Q: The target is the molybdopterin synthase sulfur carrier subunit from Gammaproteobacteria: MVQLQFFASIREALGVGDEQLELPEDVRTVMELRYWLQQRSANWDQALSGTNILTAINHELVQGDANITDGDEIAWFPPVTGG

The starting binder is an antibody Fv: VH: QVQLQESGPGLVKPSETLSLTCTVSGGSINGEDYLWGWIRQPPGKGLEWIGSINYIGIRNYNPSLKSRVTISVDTSKNQFSLKMNSMTAADTAVYYCARHDGDDDDDDDDDNDIPLHYWGQGTLVTVSS VL: QSALTQPPSVSGAPGQRVAISCTGSSANIGAGESVHWYQQLPRTAPKLLIYGNSKRPSGVPDRFSGSQSGTSASLVITGLQPEDEADYFCQSLEAENYSIVFGTGTKVTVL

Backbone model:
């Protein structure tokens, strides 16, 4: 069971800001989870397709493909644009 | 416009914890557009980034300091803070808070690759018994 | 975490041109990460001088210019003036972990 969080333009595109999810059996990393979410619909695919989307696990920025542990909070958000 | 002001003790004993607060005025810390950072400079030496935080509390730390650093945001007080454990004489420095931003609204393609545009005046922290 | 390398000092007479190099690696500047430059006058906070390799914030004179090539960047000051005597720092981002890295700093002396 993980907690998903979506922010800024991603949240606006999806219409949801958070979701509690039981991980599918073949999903073990943040990139695998992102790909799995992209398969839900064309809207999810587009919302999560950006090359600059940042990922955090438990409120810390992660880089690359990181493992997911039960109970994790996983967030996707766009880069800061600088106002 | 936006102004940042560091506050906290100027003297810390060895092995104790430094605690600094940055108060933001003339702008809101509760926005999606900015990162908020801590930087230090030992006397007569260069700049060292400590870490940064966004408005929802996502943190990124200097790997060499990460084990003893915590940065927090308090949107209700329009403040962000630095705690650094196990202080030594080598941690004597001027400590700055800053806001990451740039002049371009939507032109930044790189993750967290925006400059430190607004700086506080800095506060000297001395570690001495 | 490695620093970007700058010469410790450069000097010039008023009106002359000085250049400050900033040498990084394939992990930062060479990975396409932007270079920013800061001016630090004595006993003051750093001030943003150049961002995004070559852009000037409002209020910075056009005699300051920046460029980037390969794993290195350069800050050029033309028409050097006495008030340009300061420390100058470059800054980039480590692409692998998003860490901010500063250059070692360069003191500009106006003769």
């Amino acid at each position: 069971m993980v907690q998903l969080q979506f922010f800024a333009s991603i949240r606006e595109a999806l219409g949801v800001g958070d979701e509690q999810l039981e991980l599918p059996e073949d999903v073990r990393t943040v990139m695998e989870l992102r790909y799995w979410l992209q398969q839900r619909s064309a809207n999810w695919d587009q919302a999560l397709s950006g090359t600059n989307i940042l990922t955090a696990i438990n409120h810390e920025l992660v880089q690359g493909d990181a493992n997911i542990t039960d109970g994790d909070e996983i967030a996707w958000f766009p880069p800061v644009t600088g106002g | 416009q936006v102004q940042l002001q560091e506050s906290g003790p100027g003297l810390v004993k060895p092995s104790e914890t430094l605690s600094l607060t940055c108060t933001v005025s003339g702008g809101s810390i509760n926005g999606e557009d900015y990162l908020w950072g801590w930087i230090r400079q030992p006397p007569g030496k260069g700049l060292e980034w400590i870490g940064s935080i966004n408005y929802i509390g996502i943190r990124n730390y200097n790997p060499s300091l990460k084990s003893r650093v915590t940065i927090s945001v308090d949107t209700s007080k329009n403040q962000f803070s630095l705690k650094m454990n196990s202080m030594t004489a080598a941690d004597t420095a001027v400590y700055y808070c800053a806001r990451h931003d740039g002049d371009d609204d939507d032109d930044d393609d790189d993750d967290n690759d925006i400059p430190l545009h607004y700086w506080g005046q800095g506060t000297l922290v001395t570690v001495s018994s | 975490q490695s620093a970007l390398t700058q010469p410790p000092s450069v000097s010039g007479a008023p009106g002359q041109r000085v250049a400050i190099s900033c040498t990084g690696s394939s992990a930062n500047i060479g990975a396409g990460e932007s270079v920013h430059w800061y001016q630090q006058l004595p006993r003051t906070a750093p001030k943003l001088l150049i961002y995004g390799n070559s852009k000037r914030p409002s209020g910075v004179p056009d005699r300051f210019s920046g460029s980037q090539s390969g794993t290195s960047a350069s800050l050029v000051i033309t028409g050097l003036q006495p008030e340009d005597e300061a420390d100058y720092f470059c800054q980039s981002l480590e692409a692998e972990n998003y860490s901010i890295v500063f250059g070692t700093g360069t003191k500009v002396t106006v003769l």

Where do they meet?

A: The target offers strand residues Phe7, Leu54, Ala56 and Phe77, loops including Asn52 and His59 to Gln63, and its tail from Pro79 onward. Numbering is sequential along each chain, not by an antibody scheme. All structures and binding effects here are computed, not measured.

Q: Each trial edits the best design so far, called the reference. Is binding impaired by heavy-chain p.Gly57Thr?

A: No, it's predicted to be preserved. Glycine only grazes target His59, whereas threonine hydrogen-bonds to it. Heavy-chain residues 32 to 34 lose contacts with target Ala8, Gly82 and Gly83, which may offset that gain. The start remains the reference.

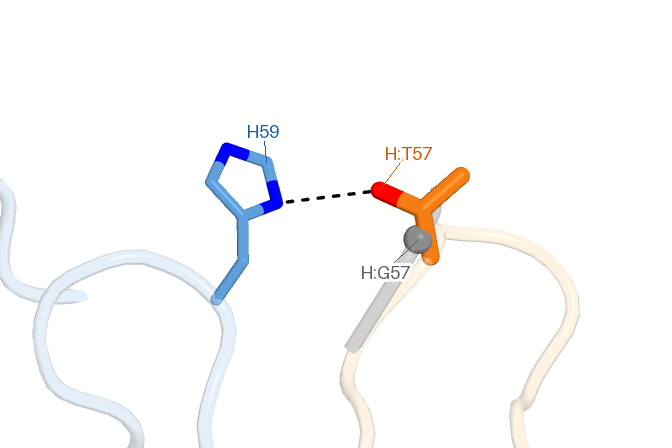
Heavy-chain p.Gly57Thr beside target His59, with the old residue gray, the new orange and the target blue. In every panel, a dashed line is a polar contact in that particular model; the discussion ignores those that don't recur across predictions.

Q: True or false: heavy-chain p.Asp33Asn + p.Ile58Phe + p.Asp105Gly would boost affinity.

A: False; predicted affinity goes down, so the edits are dropped. In the reference, Asp33 holds target Gly82 and Gly83, Ile58 nestles against target Ala56, His59 and Phe77, and Asp105 has no stable partner. The variant can't be placed reliably. Phenylalanine may be too bulky, but its effect isn't isolated.

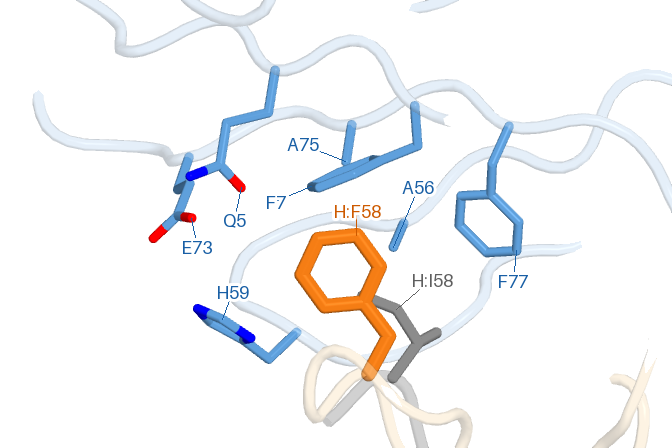
Heavy-chain p.Ile58Phe with target Ala56, His59 and Phe77.

Q: What's the verdict on heavy-chain p.Tyr55Lys + p.Gly57Asn + p.Asp109Thr + p.Asp110Trp?

A: Unfavourable, with weaker predicted binding. Beforehand, Asp109 makes a backbone hydrogen bond with target Asn52, while Tyr55, Gly57 and Asp110 skim target Phe7, His59 and Asn52 respectively. The new arrangement is too uncertain to single out a cause, and the reference stands.

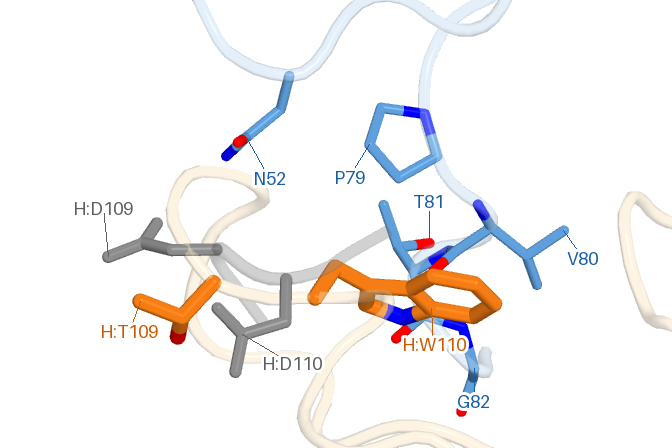
Heavy-chain p.Asp109Thr + p.Asp110Trp overlaid on the reference pose, near target Asn52 and Pro79 to Gly82.

Q: Imagine the reference with heavy-chain p.Asp33Gln + p.Asp111Gln and light-chain p.Asn97Glu. How would its affinity compare?

A: Comparable predicted affinity, so nothing carries forward. Gln33 trades aspartate's backbone bond with target Gly82 for a brush with Val80 and Thr81. Gln111 sits more loosely against target Asn52, and light-chain 97 still only grazes target Gln63. The lost contacts seem dispensable here.

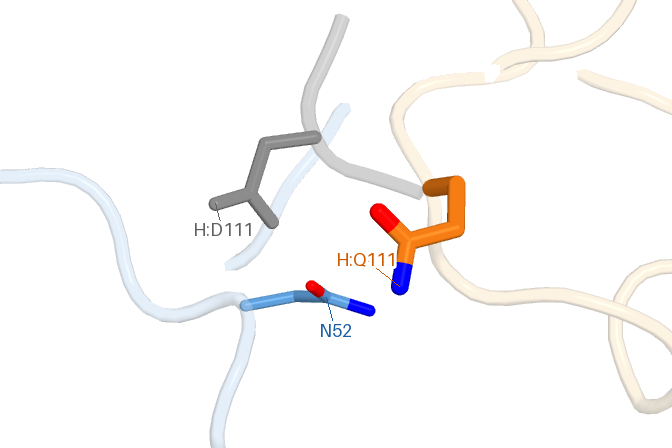
Heavy-chain p.Asp111Gln near target Asn52, with the old binder overlaid on the new pose.

Q: Heavy-chain p.Ile58Glu: good idea or bad idea for binding?

A: Bad idea; modelled binding drops, and isoleucine stays. No dependable pose emerges, but burying a carboxylate against nonpolar target Ala56 and Phe77 probably strips away its water without offering a compensating partner.

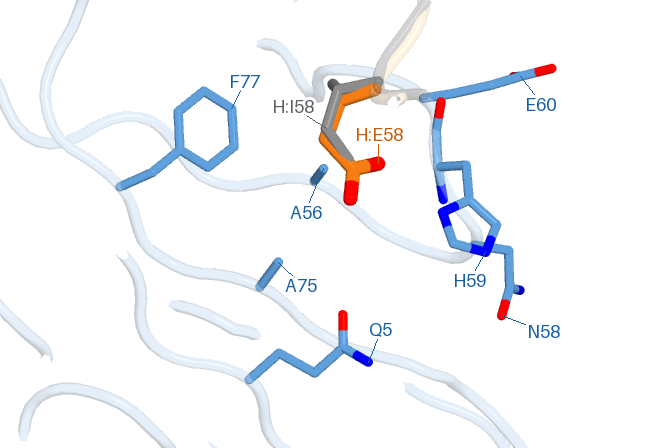
Heavy-chain p.Ile58Glu with target Ala56, His59, Glu60 and Phe77.

Q: Is heavy-chain p.Leu35Glu + p.Ile56Tyr + p.Gly57Thr likely to hurt the interaction?

A: No, it's predicted to help, and this becomes the reference. Glu35 keeps leucine's contact with target Val80, Tyr56 takes over against target Phe7, and Thr57 hydrogen-bonds to target His59. Heavy-chain residues 32 to 34 again lose contacts. Since Thr57 alone is neutral, the gain seems to need at least one other edit, perhaps through tyrosine's ring meeting the phenylalanine.

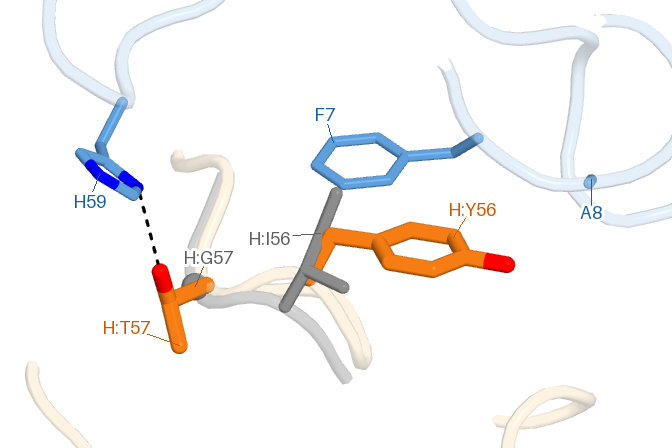
Heavy-chain p.Ile56Tyr + p.Gly57Thr with target Phe7, Ala8 and His59.

Q: Is binding impaired by light-chain p.Asn97Ile?

A: Not at all; predicted binding is enhanced, and the edit is kept. Both residues lie against target Gln63. Elsewhere, heavy-chain Tyr56 gains a backbone hydrogen bond with target His59 and heavy-chain Tyr61 meets target Glu60, while heavy-chain Ile114 leaves target Val80. The benefit may come from the surrounding interface settling differently.

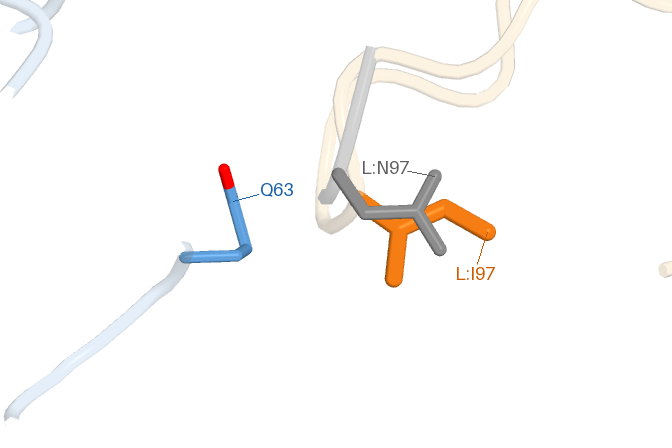
Light-chain p.Asn97Ile beside target Gln63.

Q: True or false: heavy-chain p.Asn112Gly would boost affinity.

A: False; computed affinity stays level, leaving the reference unchanged. A faint contact with target Pro79 gives way to equally faint ones with Thr81 to Gly83. Heavy-chain Asp113 reaches target Gly82, but heavy-chain Arg59 loses a hydrogen bond to the target's His59 backbone, possibly an even trade.

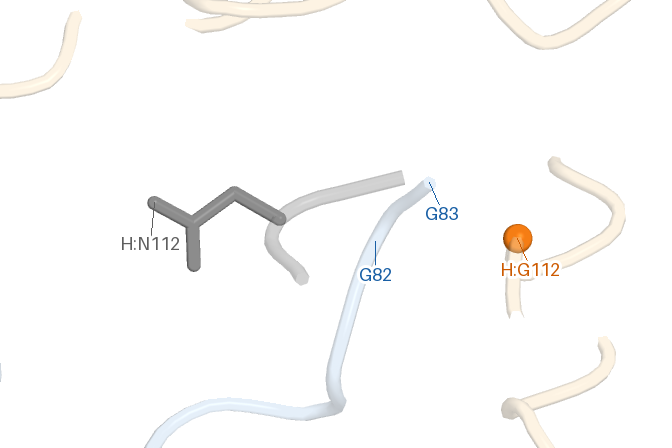
Heavy-chain p.Asn112Gly near target Gly82 and Gly83, with the old binder overlaid on the new pose.

Q: What's the verdict on heavy-chain p.Gly31Asn + p.Asp103Gly + p.Asn112Gly with light-chain p.Ile97Leu?

A: Favourable: predicted binding improves, and all four join the reference. Leu97 stays against target Gln63 and adds a backbone hydrogen bond to it. Gly103 skims target Val80 to Gly82, where aspartate brushes only Gly82. Neither Asn31 nor Gly112 has a lasting contact. The new bond may help, but no edit earns sole credit.

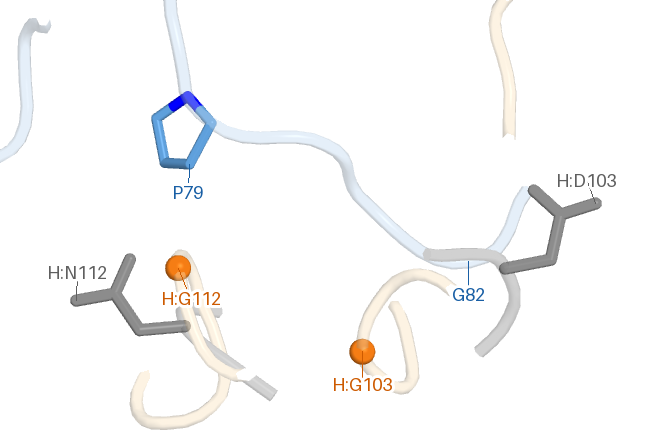
Heavy-chain p.Asp103Gly + p.Asn112Gly near target Pro79 and Gly82, with the old binder overlaid on the new pose.

Q: Imagine changing the reference only by heavy-chain p.Pro115Glu. How would affinity compare?

A: Higher predicted affinity, making this the reference. Neither residue steadily touches the target, so direct contacts don't explain it. Heavy-chain Gly102 does gain a backbone hydrogen bond with target Gly82; removing proline's rigid ring may let their loop, CDR-H3, adjust.

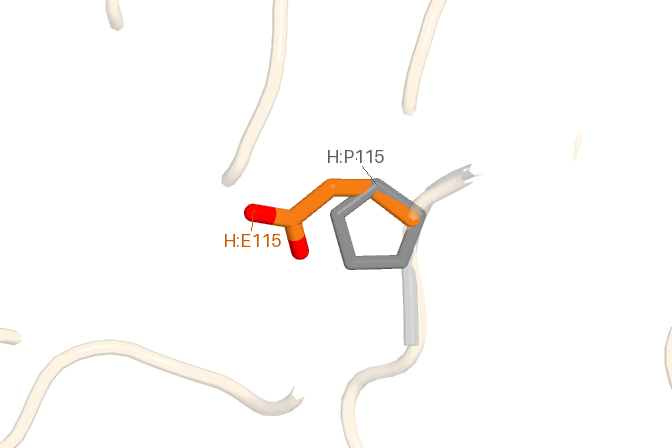
Heavy-chain p.Pro115Glu, with no target residue close enough to draw.

Q: Heavy-chain p.Glu35Gly + p.Ile58Arg + p.Tyr61Phe with light-chain p.Tyr98Lys: good idea or bad?

A: Bad idea; predicted binding drops sharply, and the set is discarded. In the reference, Glu35 touches target Val80, Tyr61 meets target Glu60 and Gln63, and Ile58 and Tyr98 together cover target Leu54, Ala56, Leu61, Phe77 and Pro79. The variant's placement is unresolved, though bringing two charges to that greasy surface is a plausible cause.

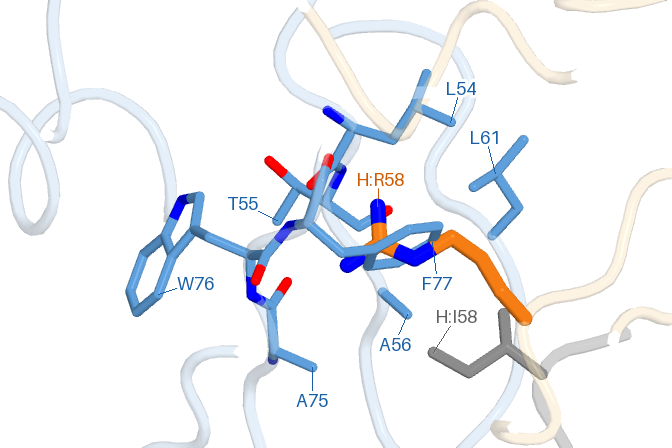
Heavy-chain p.Ile58Arg overlaid on the reference pose, among target Leu54, Ala56, Leu61 and Phe77.

Q: Is heavy-chain p.Tyr56Pro likely to hurt the interaction?

A: Yes, it's expected to hurt badly, so tyrosine stays. Proline loses the contact with target Phe7. Although heavy-chain Arg59 settles against target His59, heavy-chain Ile58 leaves target Leu61 and heavy-chain Gly103 loses the backbone bond it now makes with target Gly82. Proline may also distort the CDR-H2 loop.

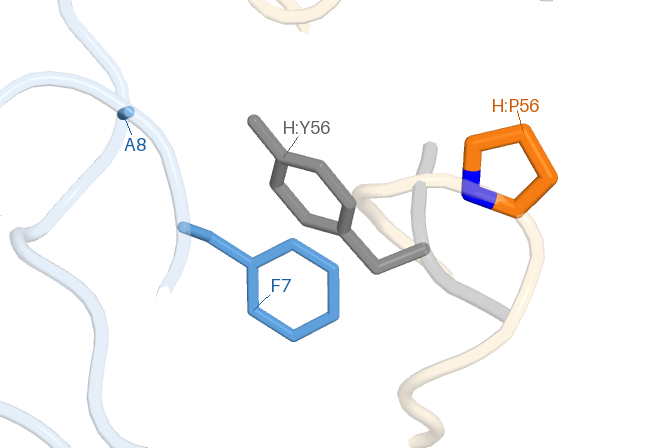
Heavy-chain p.Tyr56Pro with target Phe7 and Ala8.

Q: Is binding impaired by heavy-chain p.Asn54Phe + p.Gly102Arg + p.Asp111Trp?

A: Yes, severely impaired in the prediction; the reference stands. Where asparagine grazes target Phe77, Phe54 presses against target Leu61, Phe77 and Val80. Arg102 swaps glycine's backbone bond with target Gly82 for contacts with Val80 and Thr81, and Trp111 stays peripheral. The binder shifts, gaining a salt bridge from heavy-chain Glu32 to target Arg11 but parting heavy-chain Tyr56, Ile58 and Gly103 from target Phe7, Leu61 and Gly82 respectively. The new contacts apparently can't replace the old fit.

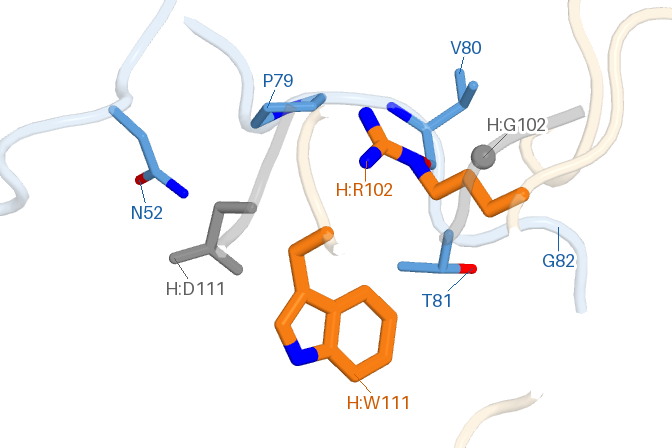
Heavy-chain p.Gly102Arg + p.Asp111Trp with target Asn52 and Pro79 to Gly82.

Q: True or false: heavy-chain p.Ile58Val would boost affinity.

A: False; predicted affinity stays level, and the reference keeps isoleucine. Valine gives up target His59 but retains Ala56, Glu60, Leu61 and Phe77. A smaller nonpolar side chain, likewise branched next to the backbone, seems sufficient.

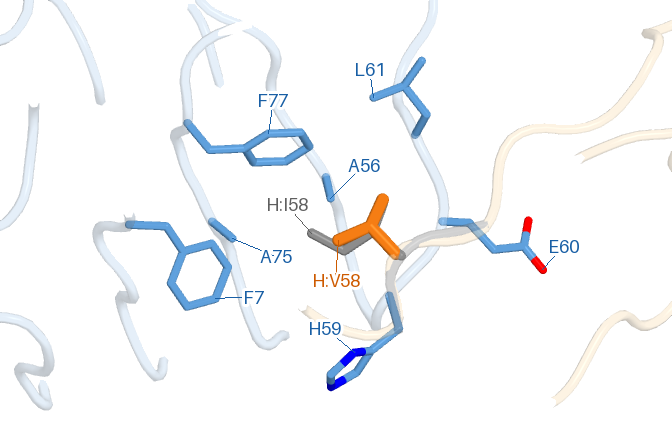
Heavy-chain p.Ile58Val with target Ala56, His59, Leu61 and Phe77.

Q: What's the verdict on heavy-chain p.Gly103Ser with light-chain p.Leu97Val + p.Tyr98Val?

A: Unfavourable, with weaker computed binding, so none is kept. Val97 preserves the backbone bond to target Gln63, but Val98 reaches only target Leu61, losing Leu54 and Pro79. Heavy-chain 102 and 103 both lose their bonds with target Gly82, although heavy-chain Asp33 picks one up. Either the reduced coverage or the altered hold on the tail could contribute.

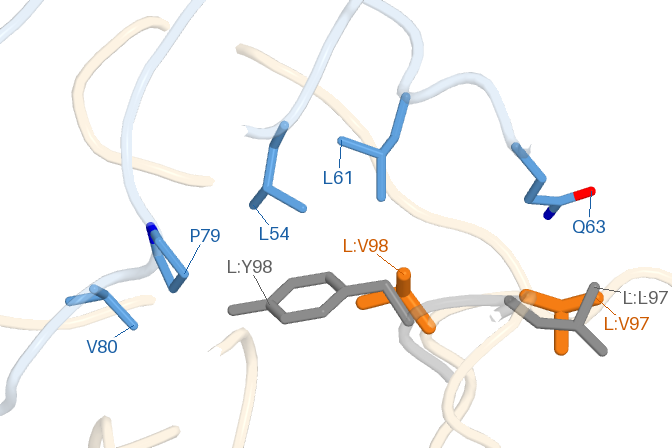
Light-chain p.Leu97Val + p.Tyr98Val with target Leu54, Leu61, Gln63 and Pro79.

Q: Imagine the reference with heavy-chain p.Thr57Val + p.Ile58Leu + p.Tyr61Gly + p.Asp111Leu. How would affinity compare?

A: Far lower predicted affinity, so the reference holds. Without a trustworthy pose, reasons are guesses. Valine lacks threonine's hydroxyl for bonding to target His59, leucine reshapes the fit against target Ala56 and Phe77, and glycine removes the ring beside target Glu60. Asp111 has only marginal contacts to lose.

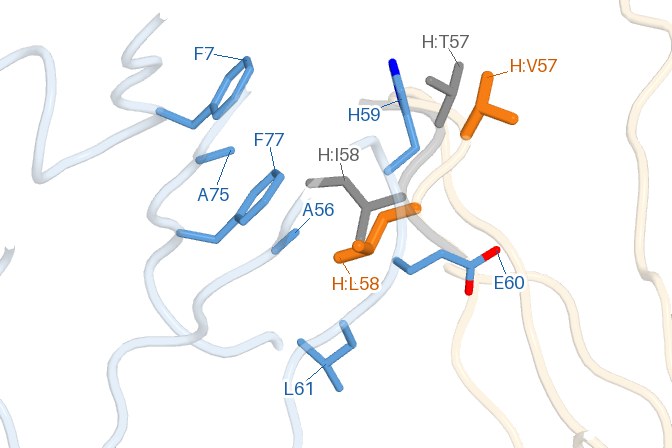
Heavy-chain p.Thr57Val + p.Ile58Leu with target Ala56, His59, Glu60 and Phe77.

Q: Which design comes out best?

A: The one carrying heavy-chain p.Gly31Asn + p.Leu35Glu + p.Ile56Tyr + p.Gly57Thr + p.Asp103Gly + p.Asn112Gly + p.Pro115Glu and light-chain p.Asn97Leu. It is predicted to bind far better than the start, with a confidently modelled interface.

Its sequence is: VH: QVQLQESGPGLVKPSETLSLTCTVSGGSINNEDYEWGWIRQPPGKGLEWIGSINYYTIRNYNPSLKSRVTISVDTSKNQFSLKMNSMTAADTAVYYCARHDGGDDDDDDDDGDIELHYWGQGTLVTVSS VL: QSALTQPPSVSGAPGQRVAISCTGSSANIGAGESVHWYQQLPRTAPKLLIYGNSKRPSGVPDRFSGSQSGTSASLVITGLQPEDEADYFCQSLEAELYSIVFGTGTKVTVL

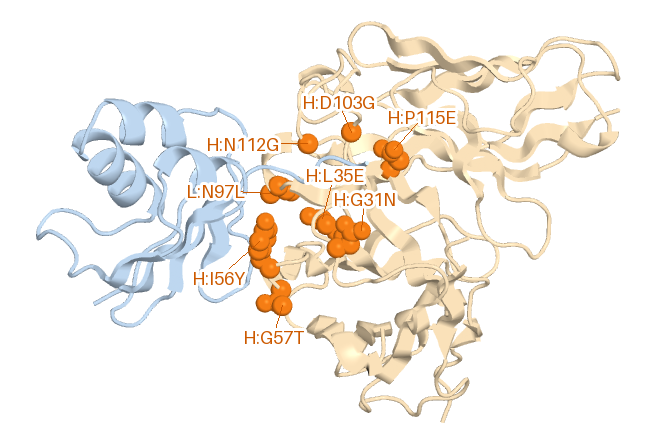
The final complex, with the target pale blue, the binder pale orange and side chains that differ from the start as orange spheres.

Q: What does this target want from a binder?

A: The predictions favour covering its nonpolar face: isoleucine or valine at heavy-chain 58 against target Ala56 and Phe77, tyrosine at heavy-chain 56 against target Phe7, and probably a large aromatic at light-chain 98 across target Leu54, Leu61 and Pro79.

Around that core, favoured designs hydrogen-bond heavy-chain Thr57 to target His59, pair heavy-chain Arg59's backbone with target His59 and Leu61, and salt-bridge heavy-chain Lys66 to target Glu60. They place isoleucine or leucine at light-chain 97 beside target Gln63. Heavy-chain glycines 102 and 103 hold target Gly82 through their backbones, apparently helped by glutamate replacing proline at heavy-chain 115.

The predictions disfavour glutamate at heavy-chain 58 and proline at heavy-chain 56. Less certainly, because those edits come in groups, they also argue against arginine or bulk at heavy-chain 58, shrinking or charging light-chain Tyr98, and replacing the glycines that hold the tail.